Mutational analysis of a minibinder against a YtkA-like domain

The target is a YtkA-like domain-containing protein from Bacteria candidate phyla.

Target sequence: MRAALLGLGLLAVGCSPPAPQAVAVDVSCVPESRPLRRLCTVRITDRQTGAAVRGATVTLHADMPSMPMAHSVPPAPAAPGAEPGVYRGVVELEMRGRWVVAVRIAGPVNDQVTHTIDIE

Starting binder sequence: DEETLRRYRRFFRRFHDYMRELRREIRQATSEEELAELREAMEEARQEYRRQRRFYREFRRENFQ

Predicted structure:
Amino acid sequence: MRAALLGLGLLAVGCSPPAPQAVAVDVSCVPESRPLRRLCTVRITDRQTGAAVRGATVTLHADMPSMPMAHSVPPAPAAPGAEPGVYRGVVELEMRGRWVVAVRIAGPVNDQVTHTIDIE
Amino acid sequence: DEETLRRYRRFFRRFHDYMRELRREIRQATSEEELAELREAMEEARQEYRRQRRFYREFRRENFQ
Repeated sequence: MRAALLGLGLLAVGCSPPAPQAVAVDVSCVPESRPLRRLCTVRITDRQTGAAVRGATVTLHADMPSMPMAHSVPPAPAAPGAEPGVYRGVVELEMRGRWVVAVRIAGPVNDQVTHTIDIE
Repeated sequence: DEETLRRYRRFFRRFHDYMRELRREIRQATSEEELAELREAMEEARQEYRRQRRFYREFRRENFQ
């Protein structure tokens, strides 16, 4: 009587192609106004064509890898600028030391890359 | 600068909390691999703590001269 329930539930996986792996993401973060304030510029392009990737939602998540539970830096948006495929956002870091910014990209593509910032 | 001082105090407090959590996890570890990872995390945190202590001492010297 219950044989009809077991055969169909597991065949729904694998429908999502890994197309987001086909983008190139370039990240640079530079000091702005204060040593702990970083302006991060994120450029997203199609790896095959070199075309700019527009319309992405980009967020910046900073943490100290040596103490991953100690951060209080809120996620910051990286907004699209005038140049297609370029997104900029500001991260307020808390102290000198090594920081990692996880750049999370969603929308037309989905990807995550990391960028290391050393503040001496 | 009072903001900088507050940031150091917060860091030191969080370091102690983090070390407490890692020690708890070490007591609960069930594999040698898990234990090694936790010990490495502790050493990494201790190195960062020592670095931040140096920065804090430098900050104190500069602001009390």

All structures and effects on binding described here are computed, and however reasonable they seem, none has been measured.

The first round mutates binder Glu44 to Asn, in helix 2, and predicted binding is essentially unchanged. Glutamate only grazes target Pro65 and Ser66, and asparagine grazes Ser66, so there seems to be little to lose. The starting design remains the parent.

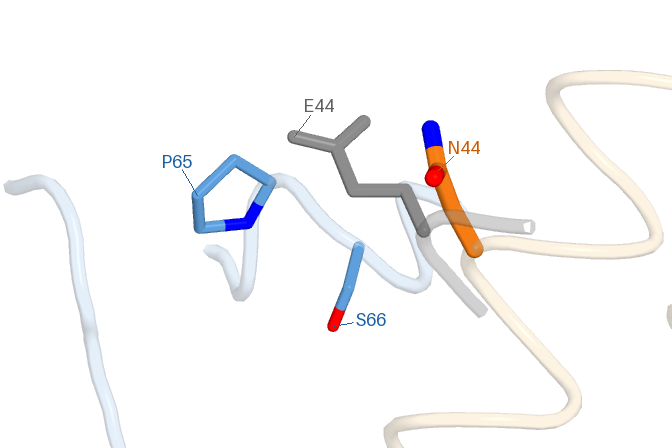
Glu44 to Asn beside target Pro65 and Ser66, with the old side chain in gray, the new one in orange and target residues in blue. Throughout, dashed lines are the polar contacts of just the one model drawn; the text counts only contacts that most of the models share.

Phe55 to Met, also in helix 2, underperforms the parent in silico. The phenyl ring lies against target Arg96, whereas the mutant cannot be placed reliably on the target. A flat aromatic face may suit the arginine better than a flexible chain does.

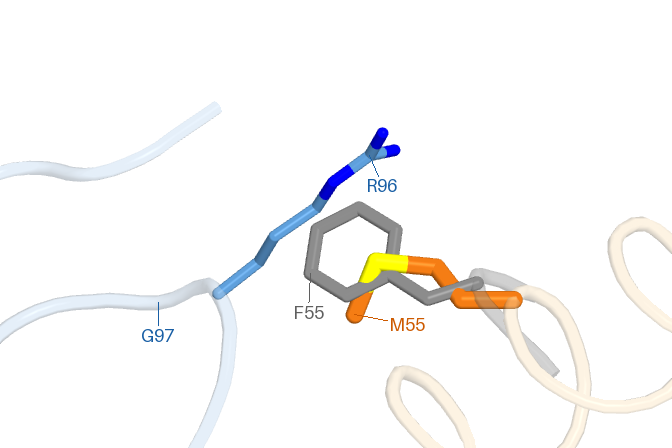
Phe55 to Met, with target Arg96 and Gly97.

Changing Glu48 to Asn in helix 2 leaves the design level with the parent in silico. Packing against target Ser66 gives way to a hydrogen bond with the same residue, apparently an even exchange, and the mutation is not kept.

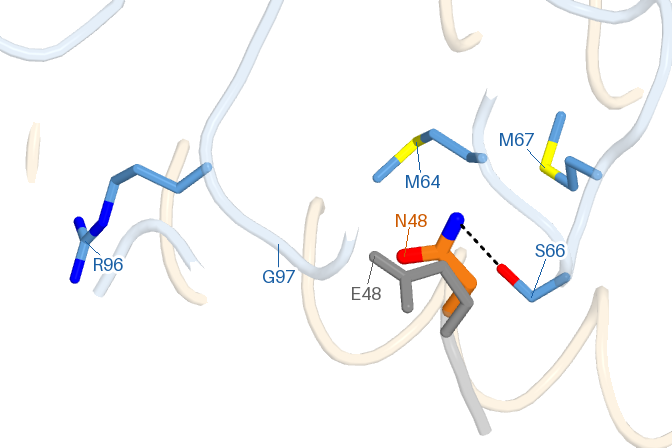
Glu48 to Asn, near target Met64, Ser66 and Met67.

Round four combines Gln52 to Asn with Phe55 to Glu and is predicted to weaken binding. In the parent's helix 2, Gln52 rests on target Met95 and hydrogen-bonds to the backbone of target Arg96. The mutant has no dependable pose. The shorter amide may miss that backbone, and glutamate removes the ring beside Arg96, but the effects cannot be separated.

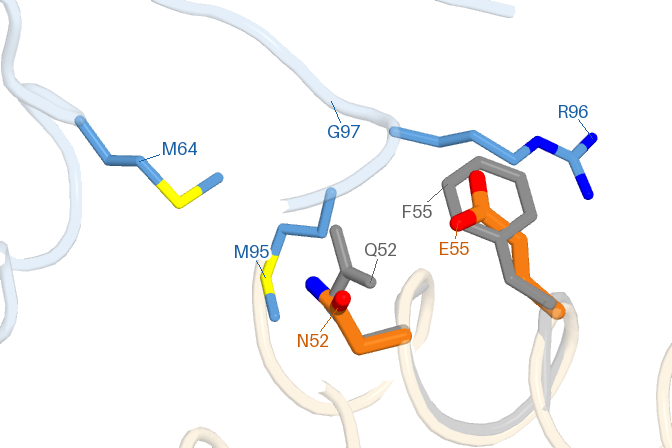
Gln52 to Asn and Phe55 to Glu, overlaid on the parent's pose, with target Met95 and Arg96.

Glu44 to Asp outperforms the parent in silico and is carried forward. Aspartate only brushes target Ser66, so its own contacts do not explain the gain. A salt bridge does appear between binder Arg51 and target Glu120, which suggests an indirect effect on how helix 2 sits.

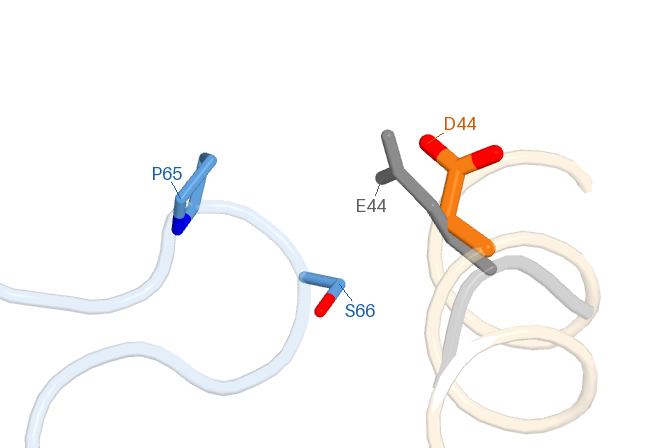
Glu44 to Asp, with target Pro65 and Ser66.

Round six repeats Phe55 to Met on the Asp44 parent, where it is predicted to weaken binding greatly. With the ring that covers target Arg96 gone, the binder again finds no convincing placement. Asp44 evidently does not compensate.

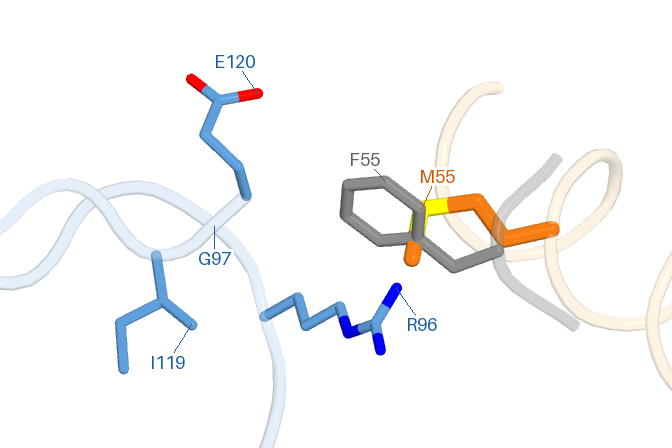
Phe55 to Met, with target Arg96, Gly97, Ile119 and Glu120.

Together, Tyr18 to Ile in helix 1 and Glu48 to Val in helix 2 underperform by a wide margin in silico. In the parent, Tyr18 lies on target Met67 and Pro68, and Glu48 on target Met64 and Ser66. The mutant's pose is uncertain. Both replacements are shorter and β-branched, which could cost reach as well as helix stability.

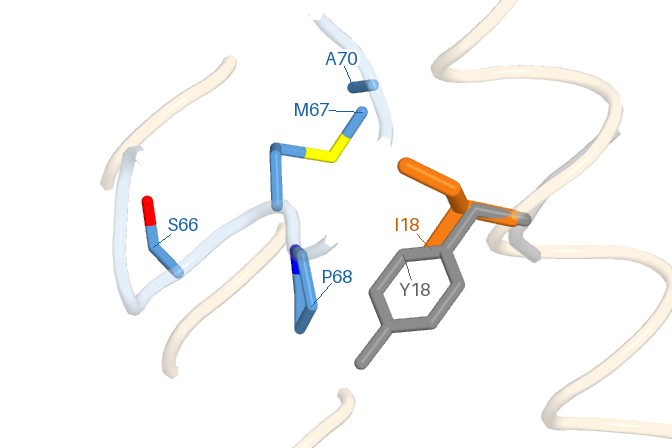
Tyr18 to Ile, overlaid on the parent's pose, with target Met67 and Pro68.

Round eight pairs Arg14 to Leu with Tyr18 to Trp in helix 1 and is predicted to strengthen binding. Leucine gives up a hydrogen bond to the backbone of target Ala70 but still packs against that residue. Tryptophan keeps the contacts with target Met67 and Pro68 and adds a hydrogen bond to the backbone of target Ser66, as its indole NH allows.

Elsewhere, binder Arg10 now bonds to the Ala70 backbone, and binder Asp44 settles against Ser66 and forms a salt bridge with target Arg98. A broad ring with a donor plausibly suits this loop, although neither mutation is tested alone. Both pass into the new parent.

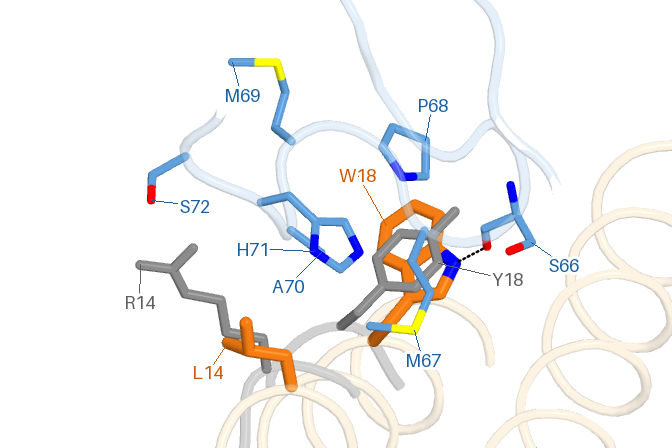
Arg14 to Leu and Tyr18 to Trp, along the target loop from Ser66 to Ser72.

With Arg7 to Leu and Phe11 to Leu, both in helix 1, predicted binding weakens sharply. The parent's Arg7 lies along target Glu94 and bonds to its backbone, while Phe11 nestles among target Met64, Met67, His71 and Met95. No reliable complex emerges, perhaps because a leucine side chain can neither donate that hydrogen bond nor fill the space of a ring.

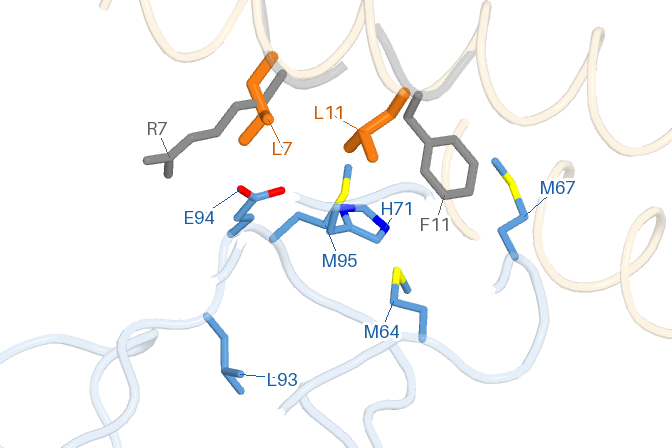
Arg7 to Leu and Phe11 to Leu, overlaid on the parent's pose, with target Met64, Met67, His71, Glu94 and Met95.

Round ten, Arg7 to His with Trp18 to Met, underperforms severely in silico. Histidine still touches target Glu94 but loses the backbone hydrogen bond. Methionine retains target Met67 while losing target Pro68 and the bond to target Ser66. Binder Asp44 also parts from Ser66 and target Arg98, so the disturbance appears to spread to helix 2.

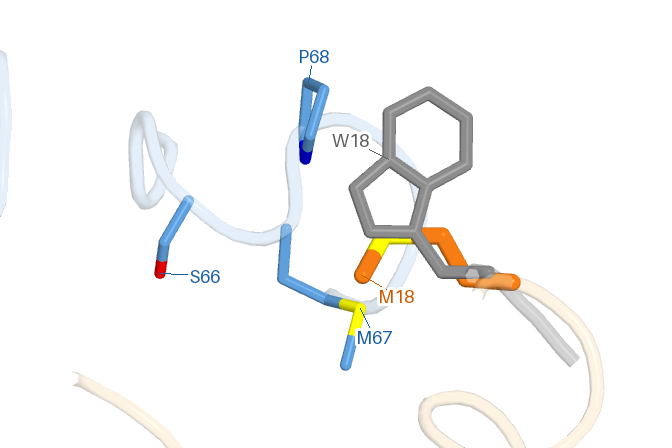
Trp18 to Met, with target Ser66, Met67 and Pro68.

Mutating Arg10 to Glu in helix 1 and Ala45 to Gly in helix 2 is predicted to weaken binding greatly. Arg10 had bonded to the backbone of target Ala70, whereas Ala45 only skimmed target Ser66. The mutant cannot be positioned with confidence. Glutamate cannot donate that bond and may be repelled by target Glu94, while glycine may loosen the helix.

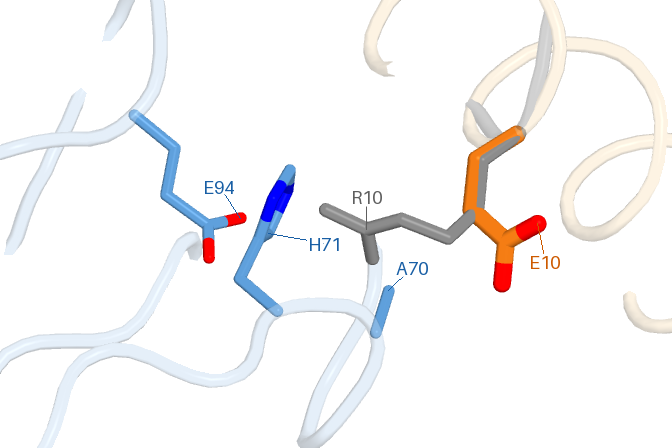
Arg10 to Glu, overlaid on the parent's pose, with target Ala70, His71 and Glu94.

Tyr8 to Ile in helix 1, made with Gln52 to Tyr, heavily underperforms the parent in silico. The original residues supply packing against target Met95 and a hydrogen bond to the backbone of target Arg96, respectively. Lost packing or crowding by the new tyrosine could be responsible, but there is no trustworthy pose to decide between them.

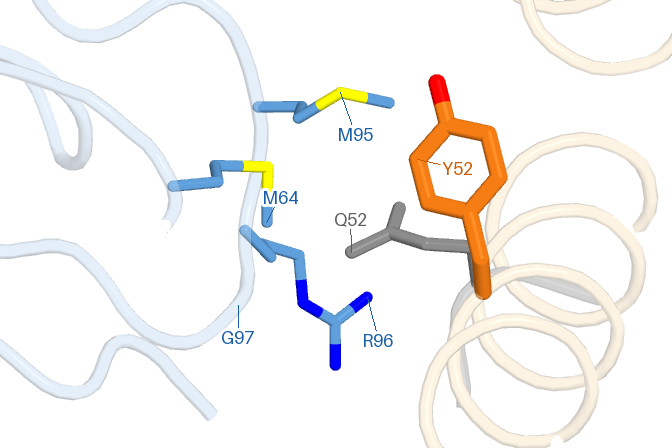
Gln52 to Tyr, overlaid on the parent's pose, with target Met95, Arg96 and Gly97.

Round thirteen introduces Phe15 to Tyr in helix 1 and Arg51 to Thr in helix 2, and predicted binding weakens. Either ring at position 15 contacts target Met67. Arg51, however, lies on target Gly97 and forms salt bridges with target Asp118 and Glu120, while threonine makes no lasting contact. Binder Phe55 also loses Glu120, although binder Trp18 gains target Met69. The missing charge pairing is the likelier cause.

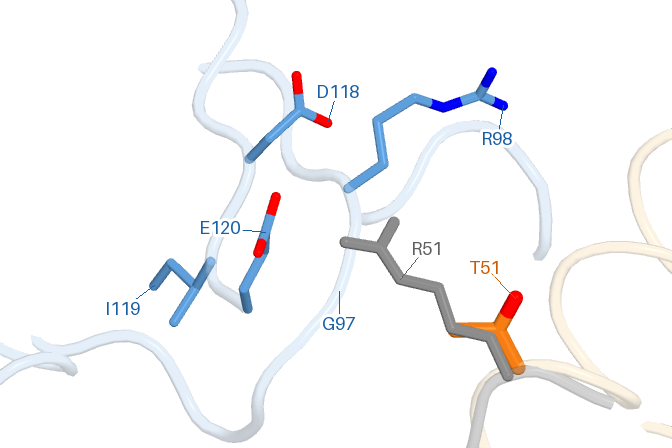
Arg51 to Thr, with target Gly97, Asp118 and Glu120.

The combination of Arg51 to Lys and Phe55 to Trp underperforms in silico. Lysine keeps the charge but holds no stable contact, which suggests that arginine's reach and forked tip matter. Tryptophan stays on target Arg96 and trades target Glu120 for Gly97, while binder Asp44 loses target Ser66 and Arg98. Either mutation could contribute.

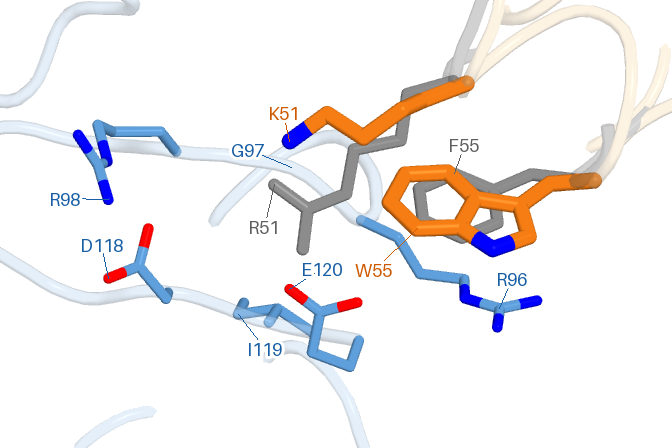
Arg51 to Lys and Phe55 to Trp, with target Arg96, Gly97, Asp118 and Glu120.

On its own, Trp18 to Ile is predicted to weaken binding sharply. Isoleucine reaches target Met67 but loses target Pro68 and the hydrogen bond to target Ser66. Binder Phe11 also loses target His71, and binder Asp44 loses Ser66 and target Arg98. The indole therefore seems to help seat both helices.

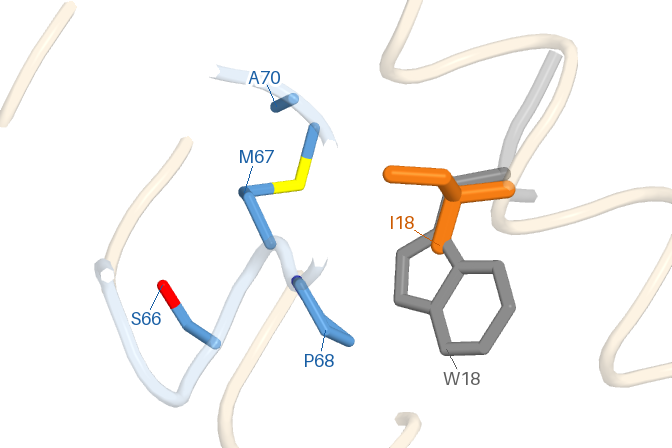
Trp18 to Ile, with target Ser66, Met67, Pro68 and Ala70.

In round sixteen, Phe55 to Ser underperforms by a large margin in silico. The parent's ring lies against target Arg96 and Glu120, and the mutant has no well-defined binding mode. Serine is probably too small to cover this surface.

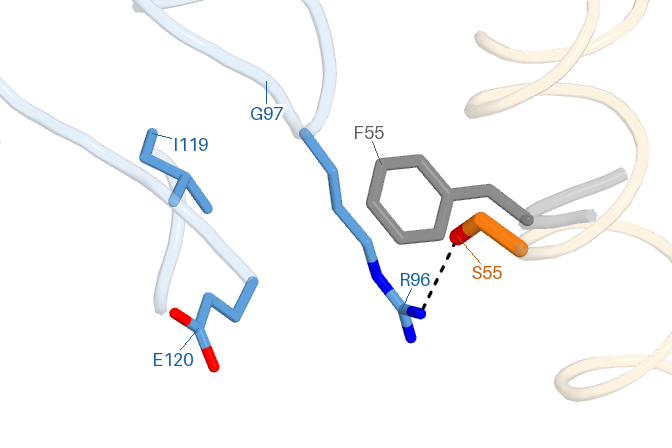
Phe55 to Ser, with target Arg96 and Glu120.

When Trp18 to Val accompanies Asp44 to Trp, predicted binding is far weaker. Valine removes the indole that engages target Ser66, Met67 and Pro68, and the bulky residue at position 44 removes the charge paired with target Arg98. Either loss might explain why the binder cannot be placed reliably.

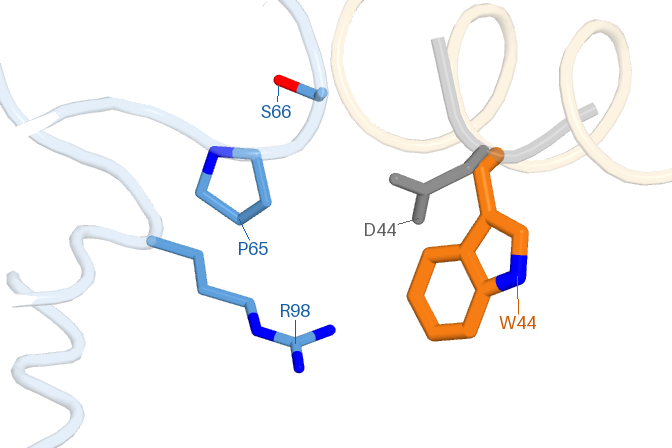
Asp44 to Trp, with target Pro65, Ser66 and Arg98.

Thr4 to Met with Phe11 to Trp, both in helix 1, outperforms the parent in silico, and both are kept. Threonine has no persistent contact, whereas methionine lightly touches target Leu36, Glu94 and Met95. Tryptophan keeps target Met67 and Met95 but gives up target Met64 and His71. Binder Arg54 gains a salt bridge with target Glu120, while binder Arg51 comes close to the like-charged target Arg98. These mixed changes do not clearly explain the gain or assign it to either mutation.

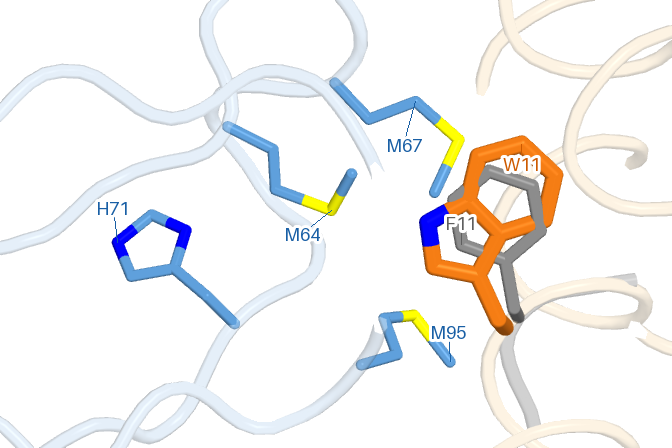
Phe11 to Trp, with target Met64, Met67, His71 and Met95.

This design is the best overall, carrying Thr4 to Met, Phe11 to Trp, Arg14 to Leu, Tyr18 to Trp and Glu44 to Asp. It far outperforms the starting design in silico, and its interface is predicted with confidence.

Final binder sequence: DEEMLRRYRRWFRLFHDWMRELRREIRQATSEEELAELREAMEDARQEYRRQRRFYREFRRENFQ

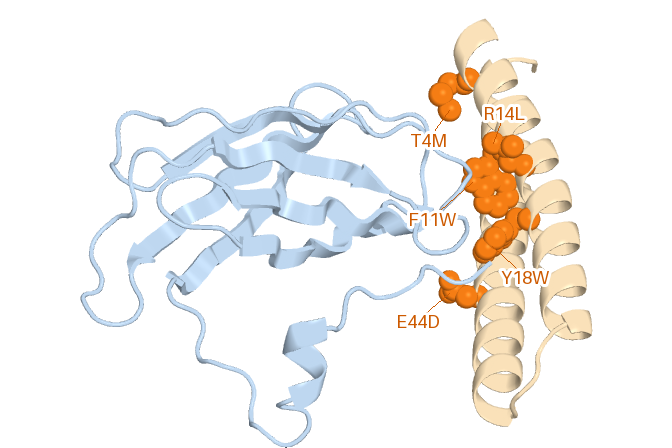
The final complex, with the target in pale blue, the binder in pale orange and side chains that differ from the start as orange spheres.

Against this target, the predictions favor aromatic packing on the methionine-rich loops, supported by hydrogen bonds to their backbone. On binder helix 1, Tyr8, Trp11 and Phe15 together cover target Met67 and Met95, while Trp18 both packs on target Met67 and Pro68 and bonds to target Ser66. Binder Arg7 and Arg10 provide long donors for the backbone of target Glu94 and Ala70, and leucine suffices at position 14 alongside Trp18.

On helix 2, the predictions favor complementary charges: Asp44 for target Arg98, Arg51 for target Asp118 and Glu120, Arg54 for Glu120, and Glu58 for target Arg96. That arginine also takes a backbone hydrogen bond from binder Gln52 and the ring of binder Phe55. The clearest changes to avoid are non-aromatic replacements at binder positions 18 and 55. Paired mutations also argue, less directly, against replacing Arg7, Arg10, Arg51 or Gln52, or removing the rings at positions 8 and 11.